Interviewer: An isoleucine sits among threonines and a serine on this target's strands. What protein is it, and what is set against it?

Designer: A carboxypeptidase regulatory-like domain-containing protein from Blastopirellula, possibly just one domain of it, facing a 74-residue helical minibinder. All structures and binding effects here are computed, not measured, and may be mistaken.

Interviewer: The target reads: MALPCIALCFGCGANSGLANVSGTVTADGKPVTGGTITYIPSAEGKPGSGEVQADGTFTITTYKDGDGAVVGEGTISYTAPSVEIPEDLQPGQPLPSSPYSGLKPSDPKVSIQSGKNTLTVELVK

The starting binder reads: SNSSSRFKRRIRRFMERLRRRAPEIEQVVEYYKAKFMSADSRRERRRIARKLAKLLRRFGLGEFVEELEEIIRD

In silico complex, binder last:
Amino acid sequence: MALPCIALCFGCGANSGLANVSGTVTADGKPVTGGTITYIPSAEGKPGSGEVQADGTFTITTYKDGDGAVVGEGTISYTAPSVEIPEDLQPGQPLPSSPYSGLKPSDPKVSIQSGKNTLTVELVK
Amino acid sequence: SNSSSRFKRRIRRFMERLRRRAPEIEQVVEYYKAKFMSADSRRERRRIARKLAKLLRRFGLGEFVEELEEIIRD
């Protein structure tokens, strides 16, 4: 005699695996050529990240070698490349520029599906 | 929460005040904020703070140096 007590939990079908995530980053219609994209799952999962290449492309790694990101809903963020400030910077001297400082994704919410995911990331002030 | 978390909150607040007072050095603010967030020791925090303090004095923002030193001392 089997007495299964199965409770159907609507929305509990979370995917635990990784899926490939790559994409491009633009600001004001031009490729962003540096910095870091970070993916943070909304549910459980380790965040992923990828460096933005000189051509504006990135690939997300969570554990190793471009293995992708945790499937599901999440958010993305952008970190501009560090620019070293000279210790002897003088008032009126042009500041070393990070052209991407202060930029953030216009729509940070993303949904990662099984298979390949190609993101188009637009950064705005 | 712990002392590292309190330090990071105080530095963020300090840097935001500095940014509002001197928007022309926003890049300096972002740089030093990142340096403080990645610092792993009190000695490193003090080293970073000494560099920022020298810059603030040079830029006529010496009123912020005392507040910075209070945050680092704690």
């Amino acid at each position: 005699m089997a007495l299964p007590c199965i409770a159907l939990c609507f929305g509990c079908g979370a995917n635990s695996g990784l899926a490939n995530v790559s994409g491009t980053v633009t600001a004001d219609g031009k490729p962003v050529t540096g910095g870091t994209i970070t993916y943070i799952p909304s549910a459980e999962g380790k965040p992923g990240s990828g460096e933005v290449q000189a051509d504006g492309t990135f690939t997300i790694t969570t554990y190793k070698d471009g293995d992708g990101a945790v499937v599901g809903e999440g958010t993305i963020s952008y970190t501009a490349p560090s620019v070293e400030i000279p210790e002897d910077l003088q008032p009126g001297q042009p500041l070393p520029s990070s052209p991407y400082s202060g930029l953030k994704p216009s729509d940070p919410k993303v949904s990662i599906q099984s298979g390949k995911n190609t993101l188009t990331v637009e950064l705005v002030k | 929460s712990n002392s590292s978390s309190r330090f990071k909150r105080r530095i963020r607040r300090f840097m935001e005040r500095l940014r509002r007072r001197a928007p022309e050095i926003e890049q300096v603010v972002e740089y030093y904020k990142a340096k403080f967030m990645s610092a792993d020791s009190r000695r490193e925090r003090r080293r970073i703070a000494r560099k920022l303090a020298k810059l603030l004095r040079r830029f006529g923002l010496g009123e912020f140096v005392e507040e910075l030193e209070e945050i680092i001392r704690d």

Each mutant is compared with the reference, the best binder so far. What about E24K/R58F, in a binder loop and helix 3?

Designer: The start has no reliable pose, so neither residue has known partners. The mutant underperforms in silico. It also lacks a convincing placement, leaving no contacts to explain why.

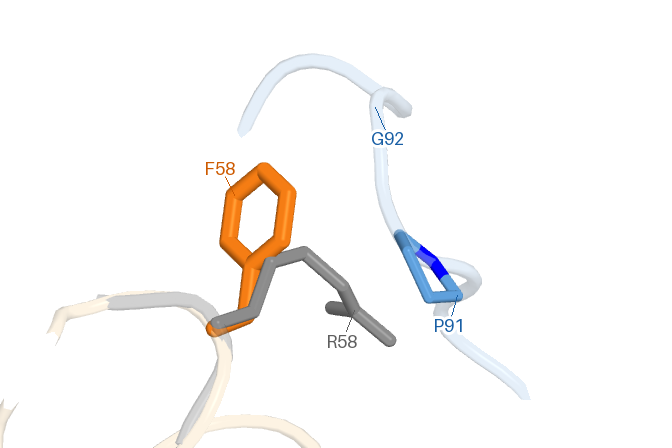
R58F near target P91 and G92, with the old binder laid onto the new pose; old side chains are gray, new ones orange and target residues blue. These views use one predicted model apiece and draw its polar contacts as dashes; the text follows the consensus of the predictions, so the two can differ.

Interviewer: And K8A, on helix 1?

Designer: K8 likewise has no defined partner. This mutant outperforms the start by a wide margin in silico and becomes the reference. A8 rests against target I40, which probably suits a small nonpolar group better than a long, charged lysine.

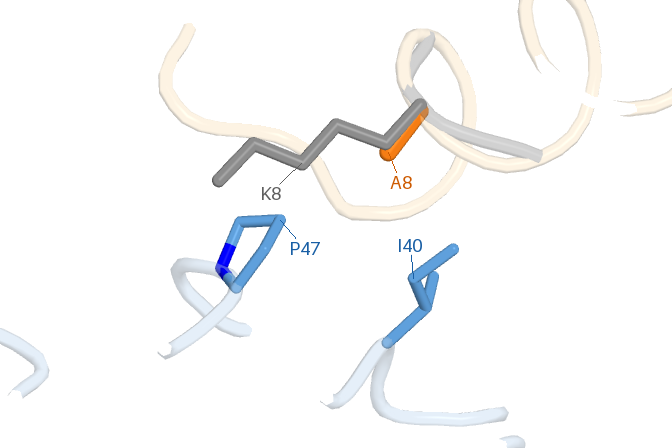
K8A with target I40 and P47, the old binder laid onto the new pose.

Interviewer: What does E16R do, further along that helix?

Designer: E16 grazes target K104. With arginine, the design underperforms badly in silico and loses its clear pose. Repulsion between positive charges is a likely cause.

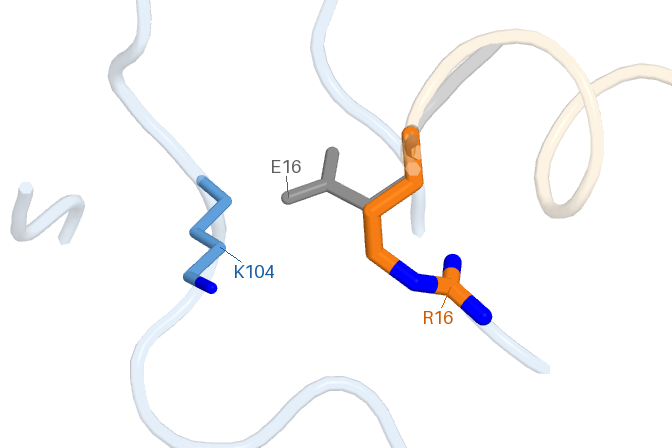
E16R laid onto the earlier pose, with target K104.

Interviewer: Suppose it is E16D, with V28L on helix 2?

Designer: Besides E16's touch on K104, V28 sits against target I85. The pair underperforms in silico. D16 has no lasting partner, L28 only skims target I85, L89 and L95, and binder L55 leaves L89, although binder R12 gains a hydrogen bond to target T75. Shorter reach or extra bulk could be responsible.

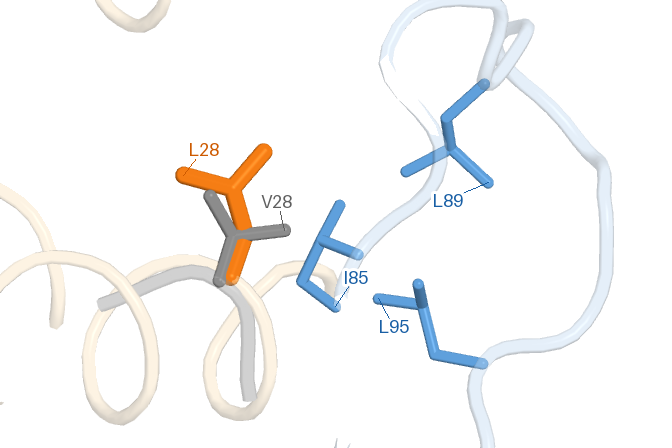
V28L with target I85, L89 and L95.

Interviewer: How about K33F/M37S, both on helix 2?

Designer: K33 hydrogen-bonds to target S77 and the Y78 backbone, while M37 brushes T38 and I40. In silico the mutant underperforms heavily, with no dependable pose. Phenylalanine cannot make those bonds and serine offers little nonpolar surface, so either might contribute.

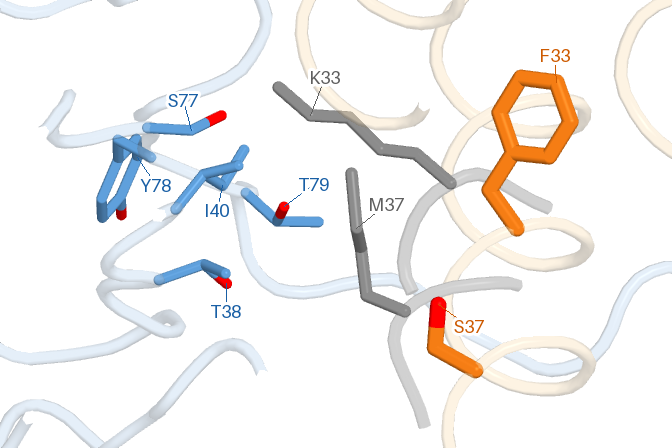
K33F/M37S laid onto the earlier pose, with target T38, I40, S77, Y78 and T79.

Interviewer: And R19N, back on helix 1?

Designer: R19 lies against target G102. The mutant ties with the reference in silico and is not kept. N19 has no regular partner. Binder E26 and K33 lose hydrogen bonds to target S101 and S77 but pack against G102 and T79, perhaps compensating.

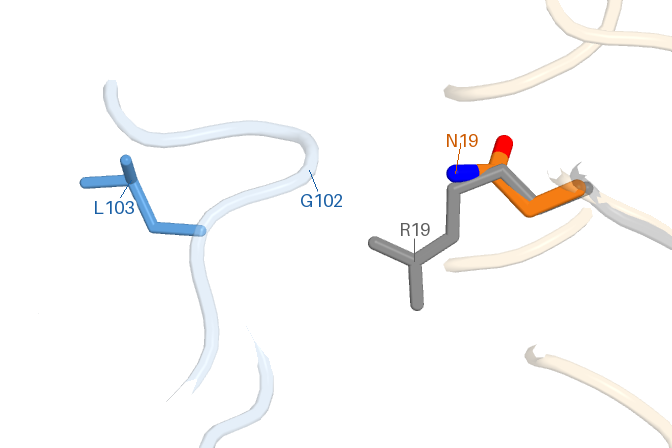
R19N with target G102 and L103.

Interviewer: What happens with E26K, on helix 2?

Designer: E26 nestles against target S101, hydrogen-bonding to it and to the G102 backbone. Lysine underperforms sharply in silico, and the pose becomes uncertain. This loop seems to want a hydrogen-bond acceptor, which lysine's side chain is not.

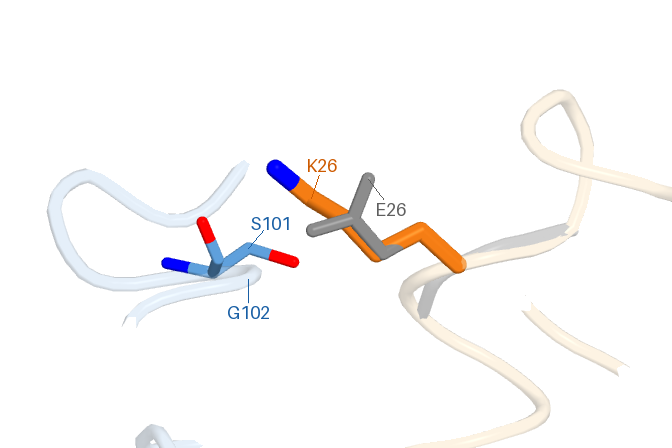
E26K laid onto the earlier pose, with target S101 and G102.

Interviewer: And S4E, early in helix 1?

Designer: S4 lightly touches target G45 and P47. The replacement underperforms in silico. E4 just reaches K46 and P47, a shift that does not explain the decline.

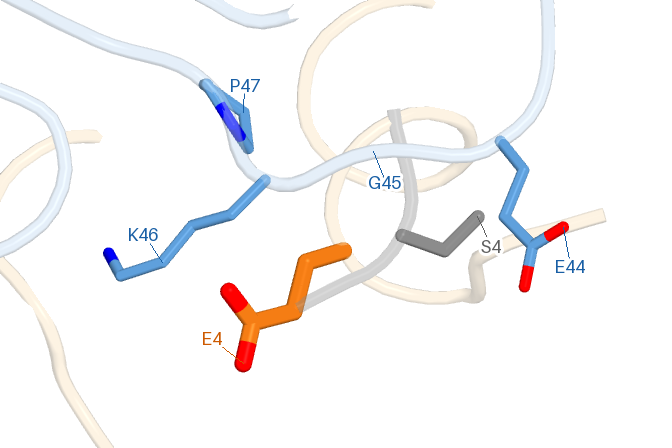
S4E with target E44, G45, K46 and P47.

Interviewer: What comes of S5I/K33Q?

Designer: S5 meets target P41 and hydrogen-bonds to the A43 and G45 backbones; K33 holds S77 and Y78. This mutant greatly underperforms in silico. Neither new residue keeps a partner, and binder A8, R9 and E26 lose contacts with target I40, S42 and S101. The binder appears to be displaced, though neither replacement can be singled out.

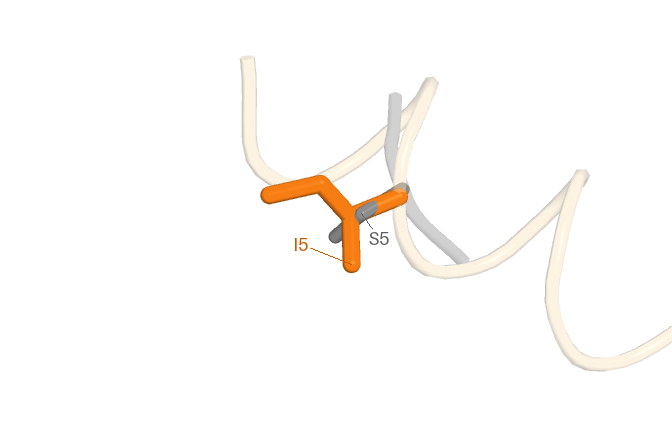
S5I, with the old binder laid onto the new pose and no target residue close enough to draw.

Interviewer: What about R12V, in mid-helix 1?

Designer: R12 skims target I40, T75 and S77. Valine strongly outperforms it in silico, so the reference now carries K8A/R12V. V12 itself only brushes I40 and S77, but binder N2 and E30 gain packing against target E44 and S101. Removing a bulky, charged group may let the binder seat better.

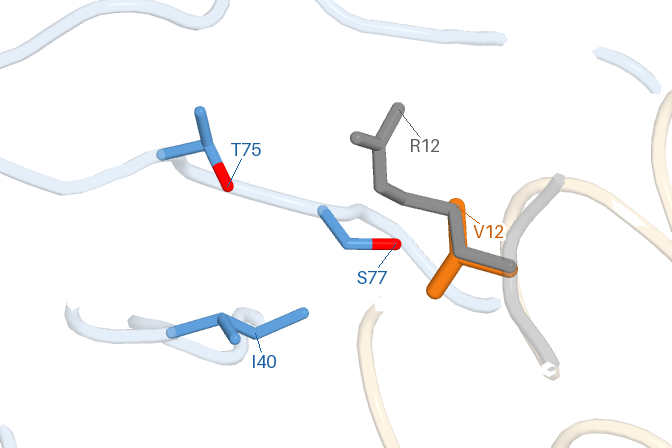
R12V with target I40, T75 and S77.

Interviewer: And Y31K, on helix 2?

Designer: Y31 covers target E84 and I85. In silico the result is level, and the reference stays. K31 still meets I85. Binder K51 loses its salt bridge to target E87, while binder R19 and Q27 gain G102 and V83. The ring looks dispensable.

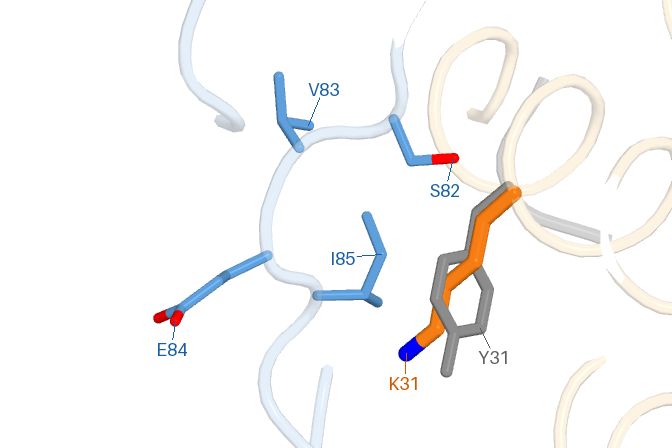
Y31K with target S82, V83, E84 and I85.

Interviewer: How does A8G/L55K fare?

Designer: A8 rests on target I40, and L55, in helix 3, on L89. Together the replacements underperform severely in silico. G8 hardly reaches I40, K55 shifts to I85 and E87, and binder E30 loses its hold on target S101 and G102. Both give up nonpolar packing, a plausible shared cause.

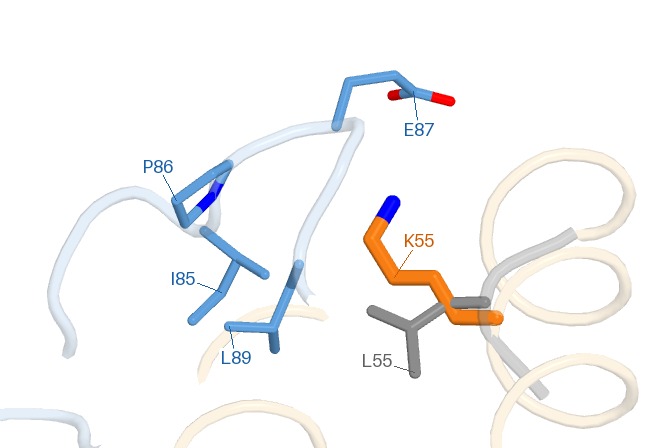
L55K with target I85, P86, E87 and L89.

Interviewer: And R20E, on helix 1?

Designer: R20 has no consistent target contact. The mutant holds even in silico and is left behind. E20 finds no partner either, which probably explains the tolerance despite small contact shifts elsewhere.

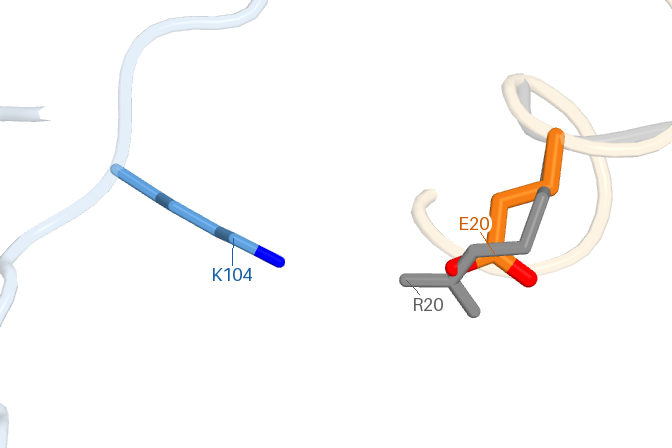
R20E with target K104.

Interviewer: What of A34G/M37L, on helix 2?

Designer: A34 grazes target T79 and S82, and M37 grazes T38. The pair outperforms the reference in silico, and both replacements are carried forward. G34 only brushes T79, but L37 packs against T38 and binder Y31 gains target V83. Leucine may fit better, or glycine may allow a closer approach; their effects cannot be separated.

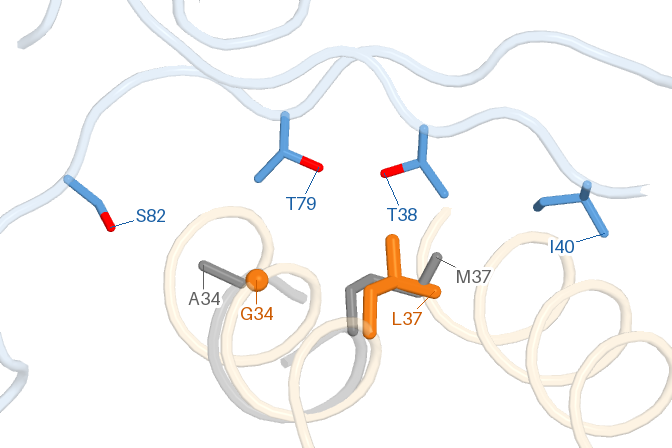
A34G/M37L with target T38, I40, T79 and S82.

Interviewer: And R9L, on helix 1?

Designer: R9 lies on target I40 and hydrogen-bonds to the P41 and S42 backbones. Leucine matches it in silico and is not adopted. L9 packs against target T75 and binder S5 against P41, possibly offsetting the lost bonds.

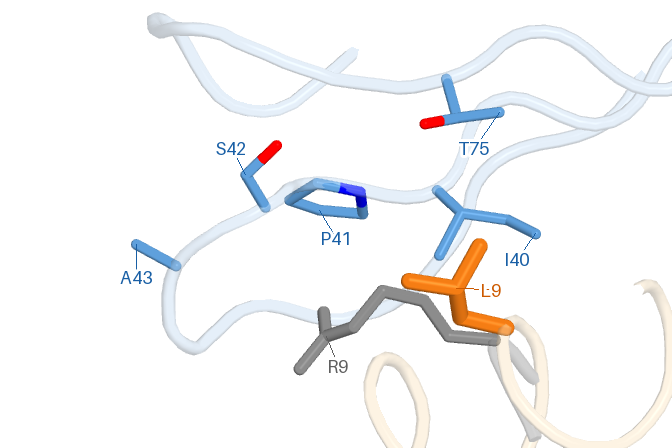
R9L with target I40, P41, S42, A43 and T75.

Interviewer: What does E24L/Y31F give?

Designer: E24 just touches target L95, and Y31 spans V83, E84 and I85. There is no real change in silico, so the reference stands. L24 has no stable contact, while F31 keeps tyrosine's partners, suggesting the hydroxyl adds little.

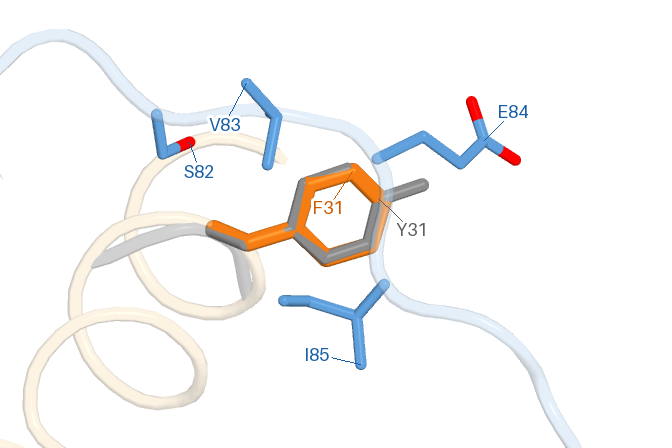
Y31F with target S82, V83, E84 and I85.

Interviewer: And S1G, at the binder's tip?

Designer: S1 brushes target G45 and K46. The mutant draws level in silico and is not retained. G1 still grazes G45, and such marginal contact probably matters little.

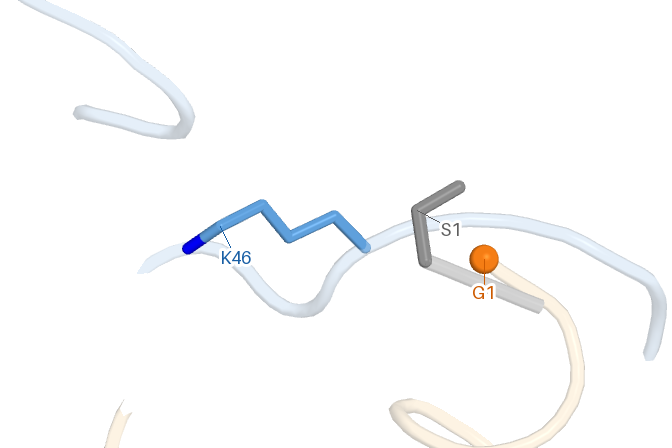
S1G with target K46.

Interviewer: Which design is best overall?

Designer: K8A/R12V/A34G/M37L, which far outperforms the start in silico and has a confidently predicted interface: SNSSSRFARRIVRFMERLRRRAPEIEQVVEYYKGKFLSADSRRERRRIARKLAKLLRRFGLGEFVEELEEIIRD

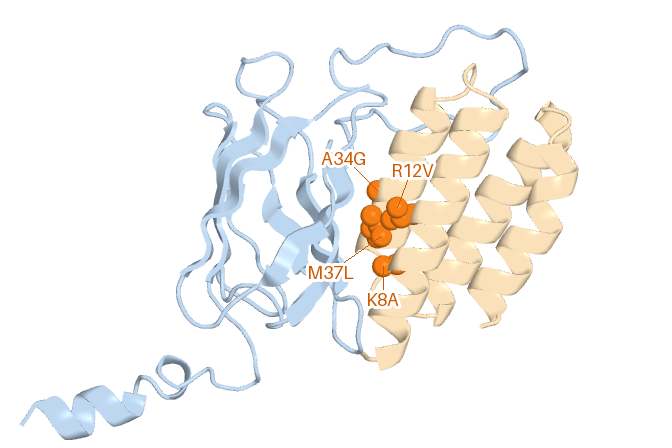
The final complex, with target pale blue, binder pale orange and side chains that differ from the start as orange spheres.

Interviewer: So what does this target want from a binder?

Designer: The predictions favor small nonpolar side chains at binder positions 8 and 12, facing target I40 and S77. They also favor glutamate at 16, salt-bridging target K104, and at 26, hydrogen-bonding to S101 and G102. Binder Q27 and E30 help hold that same loop, and R58 and F59 meet the target around L89 to P91, though their individual worth is unknown.

Paired replacements give less certain support to binder S5 by target A43, K33 by S77 and Y78, V28 and L55 against I85 and L89, and G34 with L37 near T79 and T38. Binder positions 1, 9, 19, 20, 24 and 31 tolerate the replacements tried. The predictions argue against long, positively charged side chains at 8, 12, 16 and 26, and against glutamate at 4.